A binder for this site on the CarD-like/TRCF RNAP-interacting domain-containing protein from Myxococcota faces a chemically mixed surface. Nonpolar side chains are spread over strands, helices and a loop, with arginines, lysines and histidines among them. The problem is to cover that surface without taking water from polar groups and leaving them unpartnered.

Target sequence: MSFSVGDKAVHPAHGVAEITQIEERLIGSDKIDFYILRLVNGKAGTIRVATNAVERVGLRQVMSRRAAKTVLDELKKDEMAVTSQPWNRRYREYTEMLKSGSPIKVAKVLRDLSKVRAEKGELSYGEKKLMEQARQLLITEMALARRVREETIERDIDKILN

The starting design is a helical minibinder of 71 residues: MNKKIIKELKKELKELLKKNEDDPYISSILKEVYKAVEKGDDKEAIDSLFLLFGSMPFEPAIKMMEKIKNQ

Computed backbone of the complex, before any changes:
């Protein structure tokens, strides 16, 4: 898998990023090329992925329109993905799911926390942060996948979860 | 990998593991690097280090790779 400058890619831990540059660097005596990534979610900083490590890192293309539909279908399911009782354990599991690179796992986090909100009326601070992180990861990638504005995806998700 | 380098890298990796203990993604990769270093497997250690560049400061990983390549 290779990318060009200007391409969008999805990092498993960071979400959607743009390839801004390909940079060569000497490591020992070897010349190694790196994709330079800028996150599209407003975070500052530079992320580097060696061009020969793309698959091992899990750097991938933006999901297809078909895959985006599968994510919406997952949000519609009436089930809970994480049932651990202590919040520290649930927080850990949700954090791992958000960093997995799997949009289906991100959707499961969002779905779980939406059900928790429906039952309790209001989420705790930690729950709100996880929910918003999951929500933003899906909105950003799915808007690119469907070539629509983020507001359209936001509305679609809210229609399902509310 | 020579024994001096194994000792140095294990020390650095233990410090990194402590600093990143709350991040399961980074911790998992650091554990894979630690296993490879423990076995003295240069290739697997370098391959695993390439996974860190997207998640933590670039320079610590580069420094470790240079130690392995320049031994």
């Amino acid at each position: 898998m290779s990318f060009s400058v200007g391409d969008k890619a999805v990092h498993p831990a960071h979400g959607v990023a743009e390839i801004t540059q390909i940079e060569e660097r000497l490591i020992g005596s070897d010349k190694i090329d790196f994709y330079i990534l800028r996150l599209v979610n407003g975070k500052a900083g530079t992320i580097r992925v060696a061009t020969n490590a793309v698959e091992r890192v899990g750097l991938r293309q933006v999901m297809s329109r078909r895959a985006a539909k599968t994510v919406l279908d997952e949000l519609k399911k009436d089930e809970m993905a994480v049932t651990s009782q202590p919040w520290n354990r649930r927080y850990r599991e949700y954090t791992e799911m958000l960093k997995s690179g799997s949009p289906i796992k991100v959707a499961k986090v969002l779905r779980d926390l939406s059900k928790v909100r429906a039952e309790k009326g209001e989420l705790s601070y930690g729950e709100k942060k996880l929910m918003e992180q999951a929500r933003q990861l899906l909105i950003t990638e799915m808007a690119l996948a469907r070539r629509v504005r983020e507001e359209t995806i936001e509305r679609d998700i809210d229609k399902i979860l509310n | 990998m020579n024994k001096k380098i194994i000792k140095e890298l294990k020390k650095e990796l233990k410090e990194l593991l402590k600093k990143n203990e709350d991040d399961p993604y980074i911790s998992s990769i650091l554990k894979e690097v630690y296993k490879a270093v423990e076995k003295g497997d240069d290739k697997e250690a370098i391959d695993s280090l390439f996974l860190l560049f997207g998640s933590m400061p670039f320079e610590p990983a580069i420094k470790m790779m240079e130690k392995i390549k320049n031994q």

Every structure and every effect on binding described here is a computed prediction, and none is measured. The starting design has no reliable placement on the target. Each design is made from the current lead and compared with it.

In this binder, I29F is predicted to leave binding about the same. The edit puts an aromatic ring in place of a branched side chain on helix 2. The binder's position is uncertain before and after, so there are no contacts to interpret, and the starting design remains the current lead.

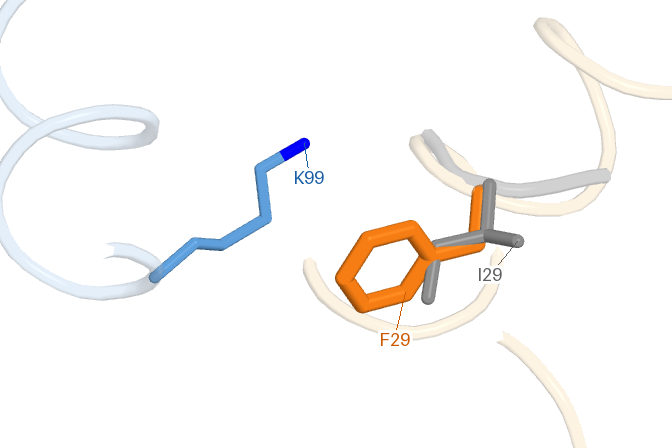
I29F near target K99, with the old side chain in gray, the new one in orange and the target in blue. Only one of the repeated predictions is pictured each time, with dashes for its possible hydrogen bonds; the discussion ignores those that don't recur across predictions.

The S28Y variant is predicted to lose affinity. A small polar residue on helix 2 becomes a bulky aromatic one, but neither version docks convincingly, which leaves the loss unexplained. The edit is dropped.

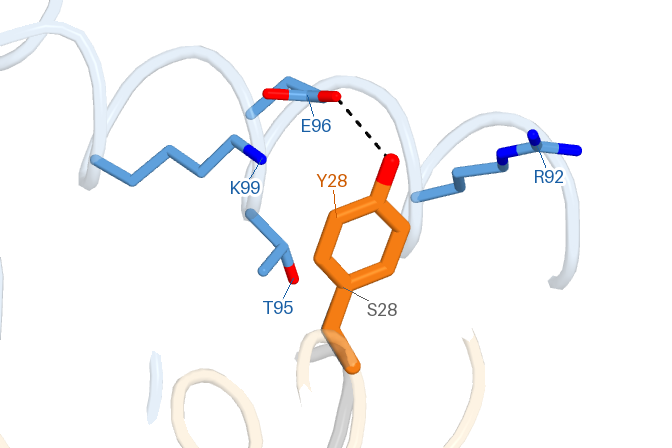
S28Y with target R92, T95, E96 and K99.

If the binder is given L51I, it is expected to bind the target better. A defined pose now appears, with I51 on helix 3 resting against target R56. Isoleucine branches closer to the backbone than leucine, a shape that may fit better along the hydrocarbon stretch of the arginine. This design becomes the current lead.

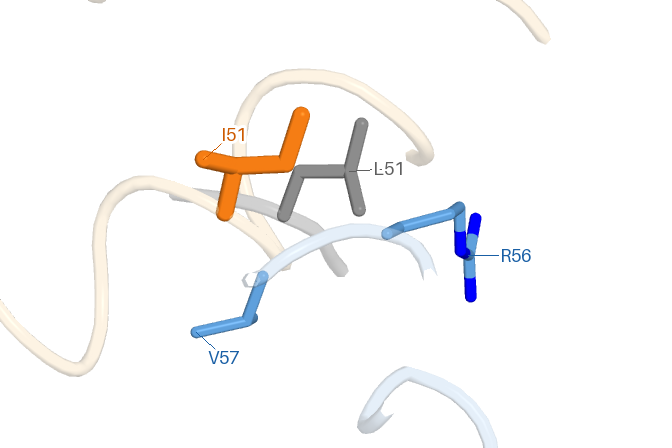
L51I beside target R56 and V57.

In this binder, F53W+I62M+K69T is predicted to reduce binding sharply. In the current lead, F53 on helix 3 lies against target F34, while I62 and K69 on helix 4 touch target I27 and K69 forms a salt bridge with target D30. The variant has no dependable pose. A larger ring, a more flexible chain or the missing charge could each be responsible, and none of the edits is kept.

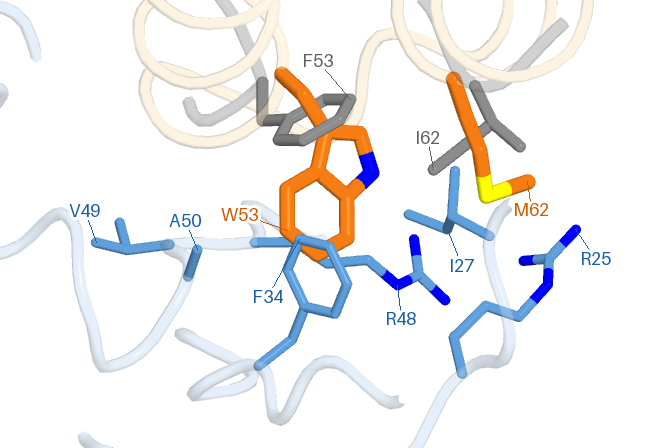
F53W+I62M with target R25, I27, F34, R48, V49 and A50.

The S28Y variant, now made alongside I51, loses predicted affinity. Binder S28 only grazes target K99, and with tyrosine there the complex becomes uncertain. This pose may not accommodate the ring, and the serine stays.

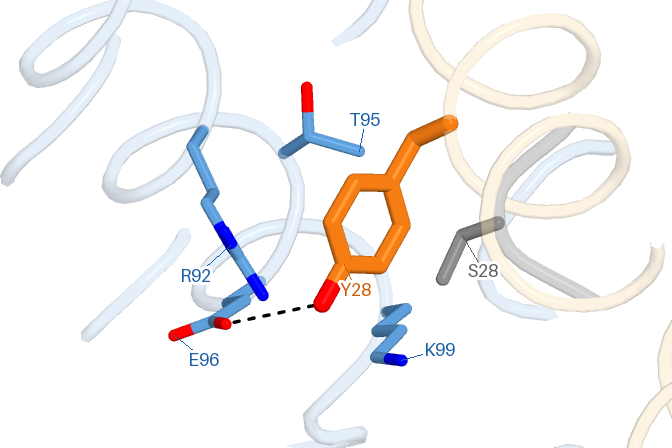
S28Y near target R92, T95, E96 and K99.

If the binder is given F53Y, it is expected to bind the target far better. Y53 keeps the contact with target F34, adds one with target R48 and hydrogen-bonds to target R25. Tyrosine plausibly suits this spot because it offers a ring to the nonpolar neighbor and a hydroxyl to the polar one. Elsewhere, binder E44 gains a salt bridge with target R56 and binder F50 settles on target I27 and F34, although binder G54 loses its backbone hydrogen bonds and binder F58 leaves target F34. The current lead now carries L51I+F53Y.

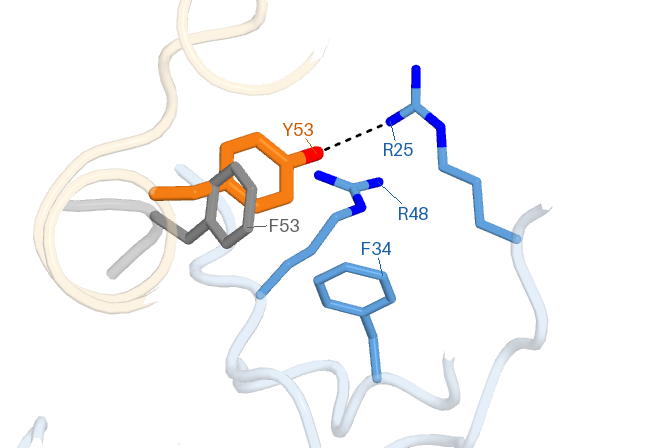
F53Y among target R25, F34 and R48.

In this binder, I29F is predicted to reduce binding greatly. I29 has no lasting contact with the target, whereas F29 reaches target K99, and binder P24 and Y25 pick up target L130 and H11, respectively. However, binder F50 comes away from target F34 and A50, and binder E59 loses a salt bridge with target R25. The gains on helix 2 apparently fail to repay those losses, and the edit is left out.

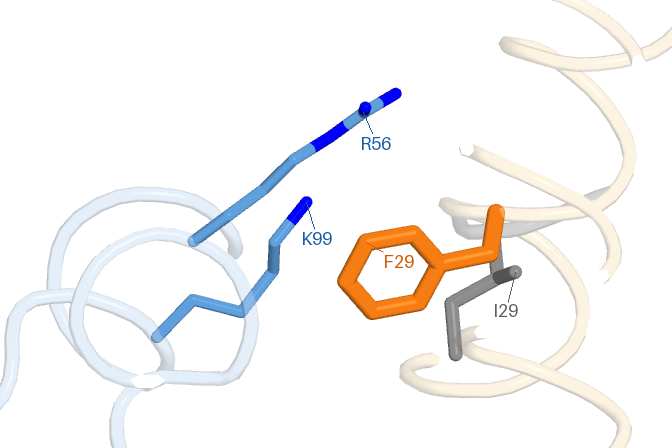
I29F with target R56 and K99.

The P24W variant is computed to lose affinity. P24, early in helix 2, just brushes target T95, while W24 spreads across target P12, A13, T95, L98, K99, L130 and Q133. Again binder F50 loses target F34 and A50, and target R56 trades its salt bridge with binder D47 for one with binder E32. Filling this patch may come at the expense of helix 3, and the current lead stands.

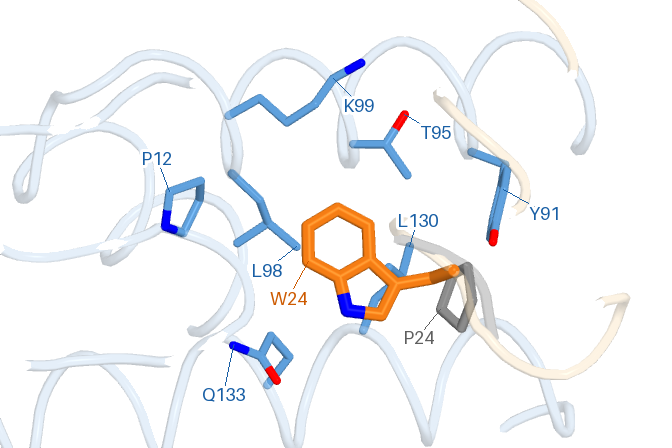
P24W among target P12, Y91, T95, L98, K99, L130 and Q133.

If the binder is given P24W+S27R+S28Y, it is expected to bind the target worse. W24 covers the same patch as before. Of the positions that held unengaged serines, R27 only skims target Y91, while Y28 lies on target T95, E96 and K99. The pose shifts, parting binder F50 from target F34 and A50 and binder Y53 from target R48. Poorer packing on the strands may outweigh the additions, which are not carried forward.

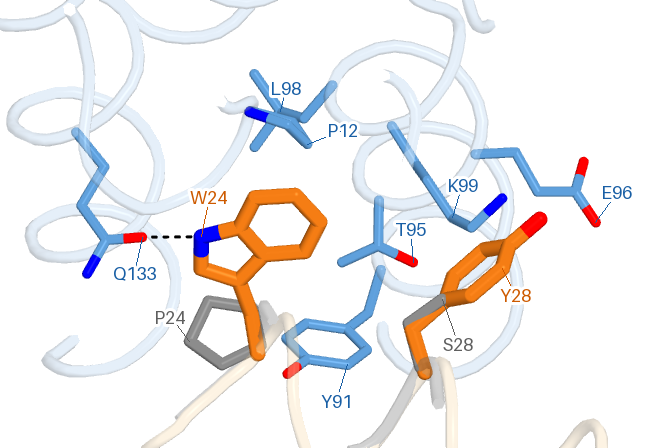
P24W+S28Y with target P12, Y91, T95, E96, L98, K99 and Q133.

In this binder, M56K is predicted to reduce binding severely. M56 on helix 3 makes only a glancing contact with target I47, yet with lysine there the binder can no longer be placed reliably. One possible cause is the cost of bringing a charge next to a nonpolar side chain. Methionine is retained.

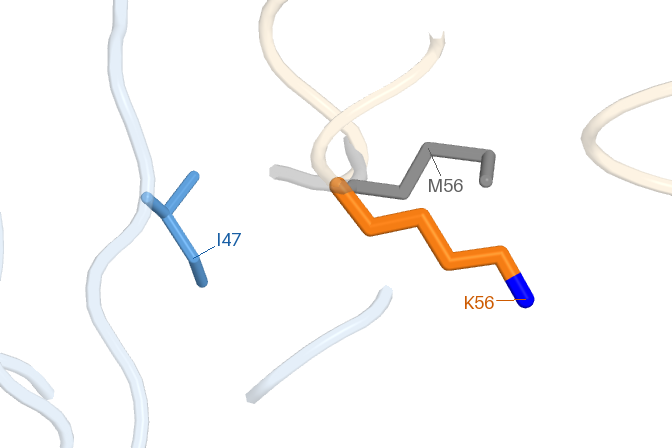
M56K beside target I47.

The P24W+Y25F+S28Y variant loses modelled affinity. W24 and Y28 take up their earlier contacts. Binder Y25 touches target A13 and K99, and F25 keeps both while adding target H11 and P12, though it has no hydroxyl to offer. As the pose moves, binder F50 leaves target F34 and A50, and the backbone of binder G54 loses a hydrogen bond to target H11. Helix 3 again seems to pay for the gains of helix 2, and the current lead is unchanged.

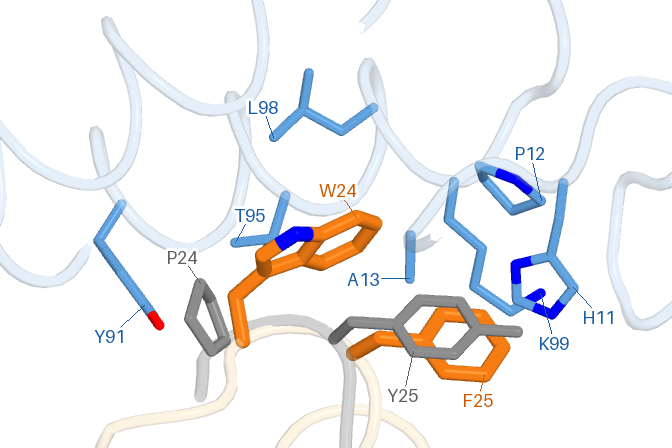
P24W+Y25F with target H11, P12, A13, Y91, T95, L98 and K99.

If the binder is given F50S+I51E+S55Q, it is expected to bind the target far worse. These helix 3 positions are all engaged in the current lead: F50 with target I27, I32, F34 and A50, I51 with target R56 and V57, and the S55 backbone with target H14. No credible pose survives. Replacing nonpolar anchors with polar or charged groups is a likely cause, though the edits cannot be judged separately. All are discarded.

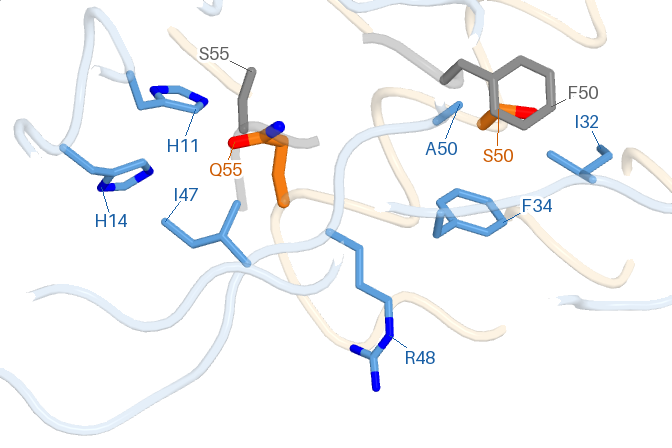
F50S+S55Q with target H11, H14, I32, F34, I47, R48 and A50.

In this binder, S28Y on top of L51I+F53Y is predicted to reduce binding drastically. S28 has no stable partner on the target, so the loss of a defined pose cannot be traced to a broken serine contact. As a lone edit, this tyrosine fares worse in every background tried, and it is again set aside.

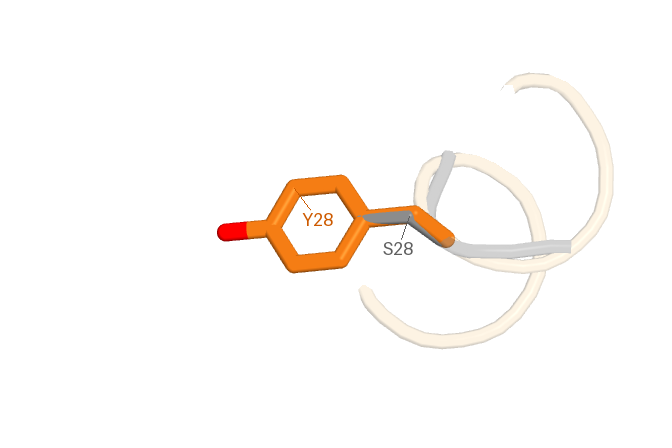
S28Y, with no target residue close enough to be drawn.

The N70Y variant is predicted to lose much of its affinity. N70, at the end of helix 4, scarcely meets target G28, and the tyrosine version has no trustworthy placement. So light a contact does not explain so large an effect. Asparagine stays.

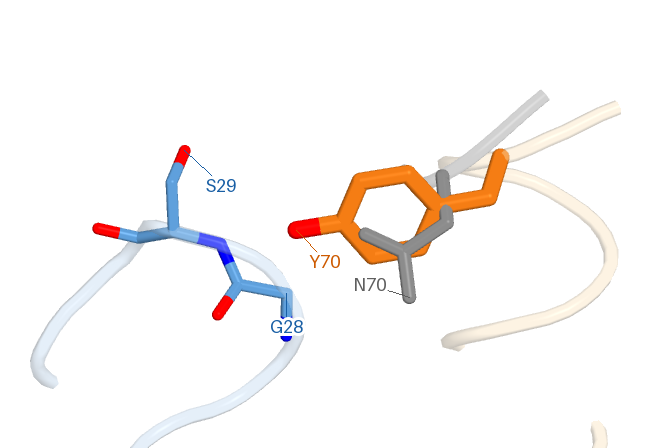
N70Y near target G28 and S29.

If the binder is given P24W+S27R+I46F, it is expected to bind the target worse. W24 occupies most of its usual patch and R27 now leans on target Y91, while position 46 on helix 3 has no steady contact as either residue. In the shifted pose, binder Y25 gains a hydrogen bond to the backbone of target V57, but binder Y53 loses target R25 and R48, and binder E32 approaches the like charge of target E96. These costs may account for the result, and the edits are not kept.

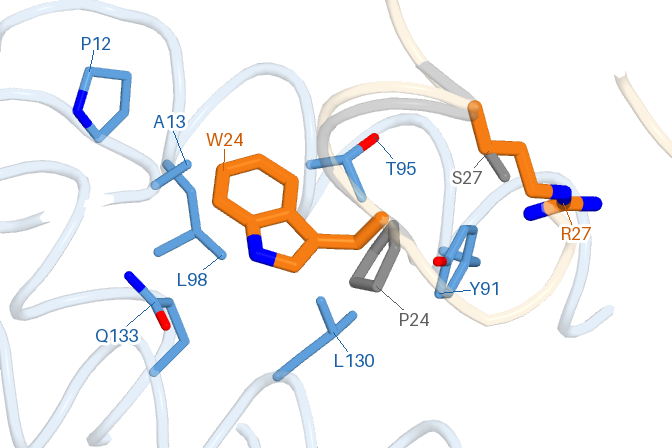
P24W+S27R with target P12, A13, Y91, T95, L98, L130 and Q133.

In this binder, P24W+S28Y+I29F is predicted to boost binding. Helix 2 positions that had little or no contact become an aromatic face: W24 covers target P12, T95, L98, K99, L130 and Q133, Y28 lies on target T95, E96 and K99, and F29 also meets K99. The pose shifts, and binder Y25 leaves target K99 to rest on target H11 and hydrogen-bond to the backbone of target V57. Target R56 exchanges its salt bridge with binder D47 for a hydrogen bond with binder S48. Binder F50 loses target A50 but holds on to target F34.

Each of these edits alone makes the same parent worse, so the benefit belongs to the combination. The rings may cooperate around the long side chain of target K99 in a pose that leaves F50 largely seated. This design becomes the current lead.

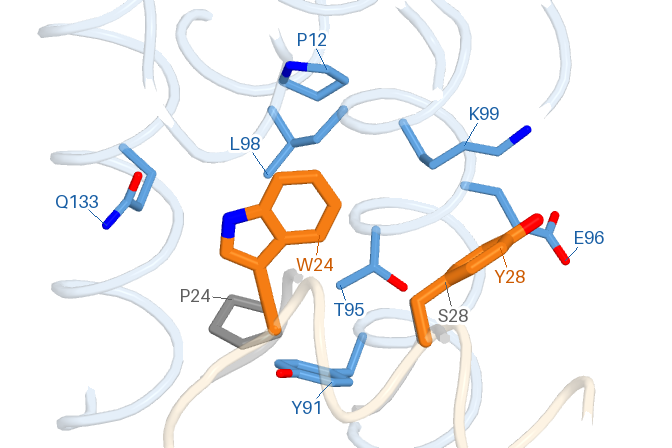
P24W+S28Y among target P12, Y91, T95, E96, L98, K99 and Q133.

The W24I+Y25S+F50I variant suffers a large loss of predicted affinity. I24 keeps target T95, L130 and Q133 and adds K129, but no longer reaches P12, L98 or K99. S25 gives up the tyrosine's packing and its hydrogen bond to target V57, merely brushing target A13 and K99. I50 retains target I32 and F34 but not I27. The smaller side chains probably leave both patches underfilled, although their separate shares are unknown, and the current lead holds.

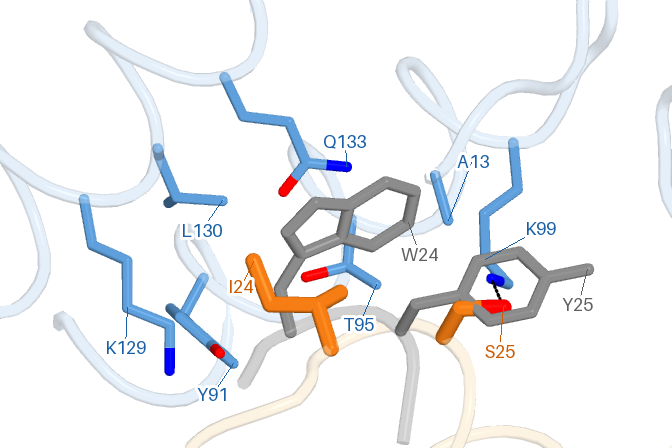
W24I+Y25S with target A13, Y91, T95, K99, K129, L130 and Q133.

The best design overall carries P24W+S28Y+I29F+L51I+F53Y. It has a confidently modelled interface and is predicted to bind far better than the starting design.

Final sequence: MNKKIIKELKKELKELLKKNEDDWYISYFLKEVYKAVEKGDDKEAIDSLFILYGSMPFEPAIKMMEKIKNQ

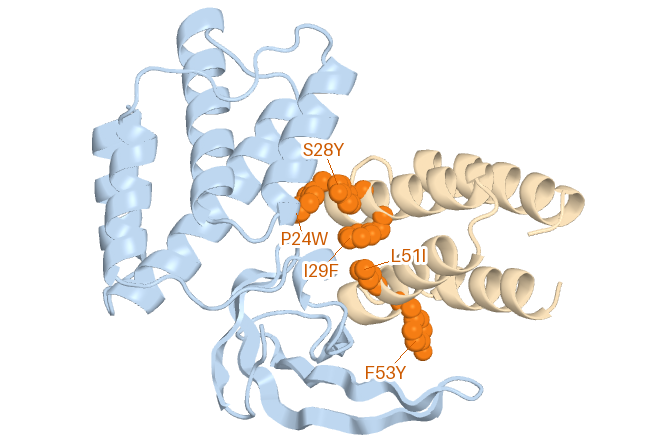
The whole final complex, with the target in pale blue, the binder in pale orange and the side chains that differ from the start as orange spheres.

The predictions favor a binder that covers the target's strands and its helical patch together. On helix 3, that means phenylalanine at 50 against target I27, I32 and F34, and isoleucine at 51 against target R56 and V57. Polar contacts surround them: binder E44 and S48 engage target R56, the binder G54 backbone pairs with that of target R48, and binder S55 hydrogen-bonds to target H11 and H14. Methionine at 56 rests on target A13. Tyrosine is favored over phenylalanine at 53, although the contacts it makes on arrival are not steady in the final pose.

On helix 2, the predictions favor tryptophan at 24, tyrosine at 28 and phenylalanine at 29 as a set around target K99, with tyrosine at 25 supplying a ring for target H11, P12 and A13 and a hydrogen bond to the target V57 backbone. They disfavor installing only part of that set, placing lysine at 56 or tyrosine at 70, and making combined edits that shrink the anchors or turn them polar. Added contact on helix 2 is unfavorable in every design here in which binder F50 also comes away from target F34.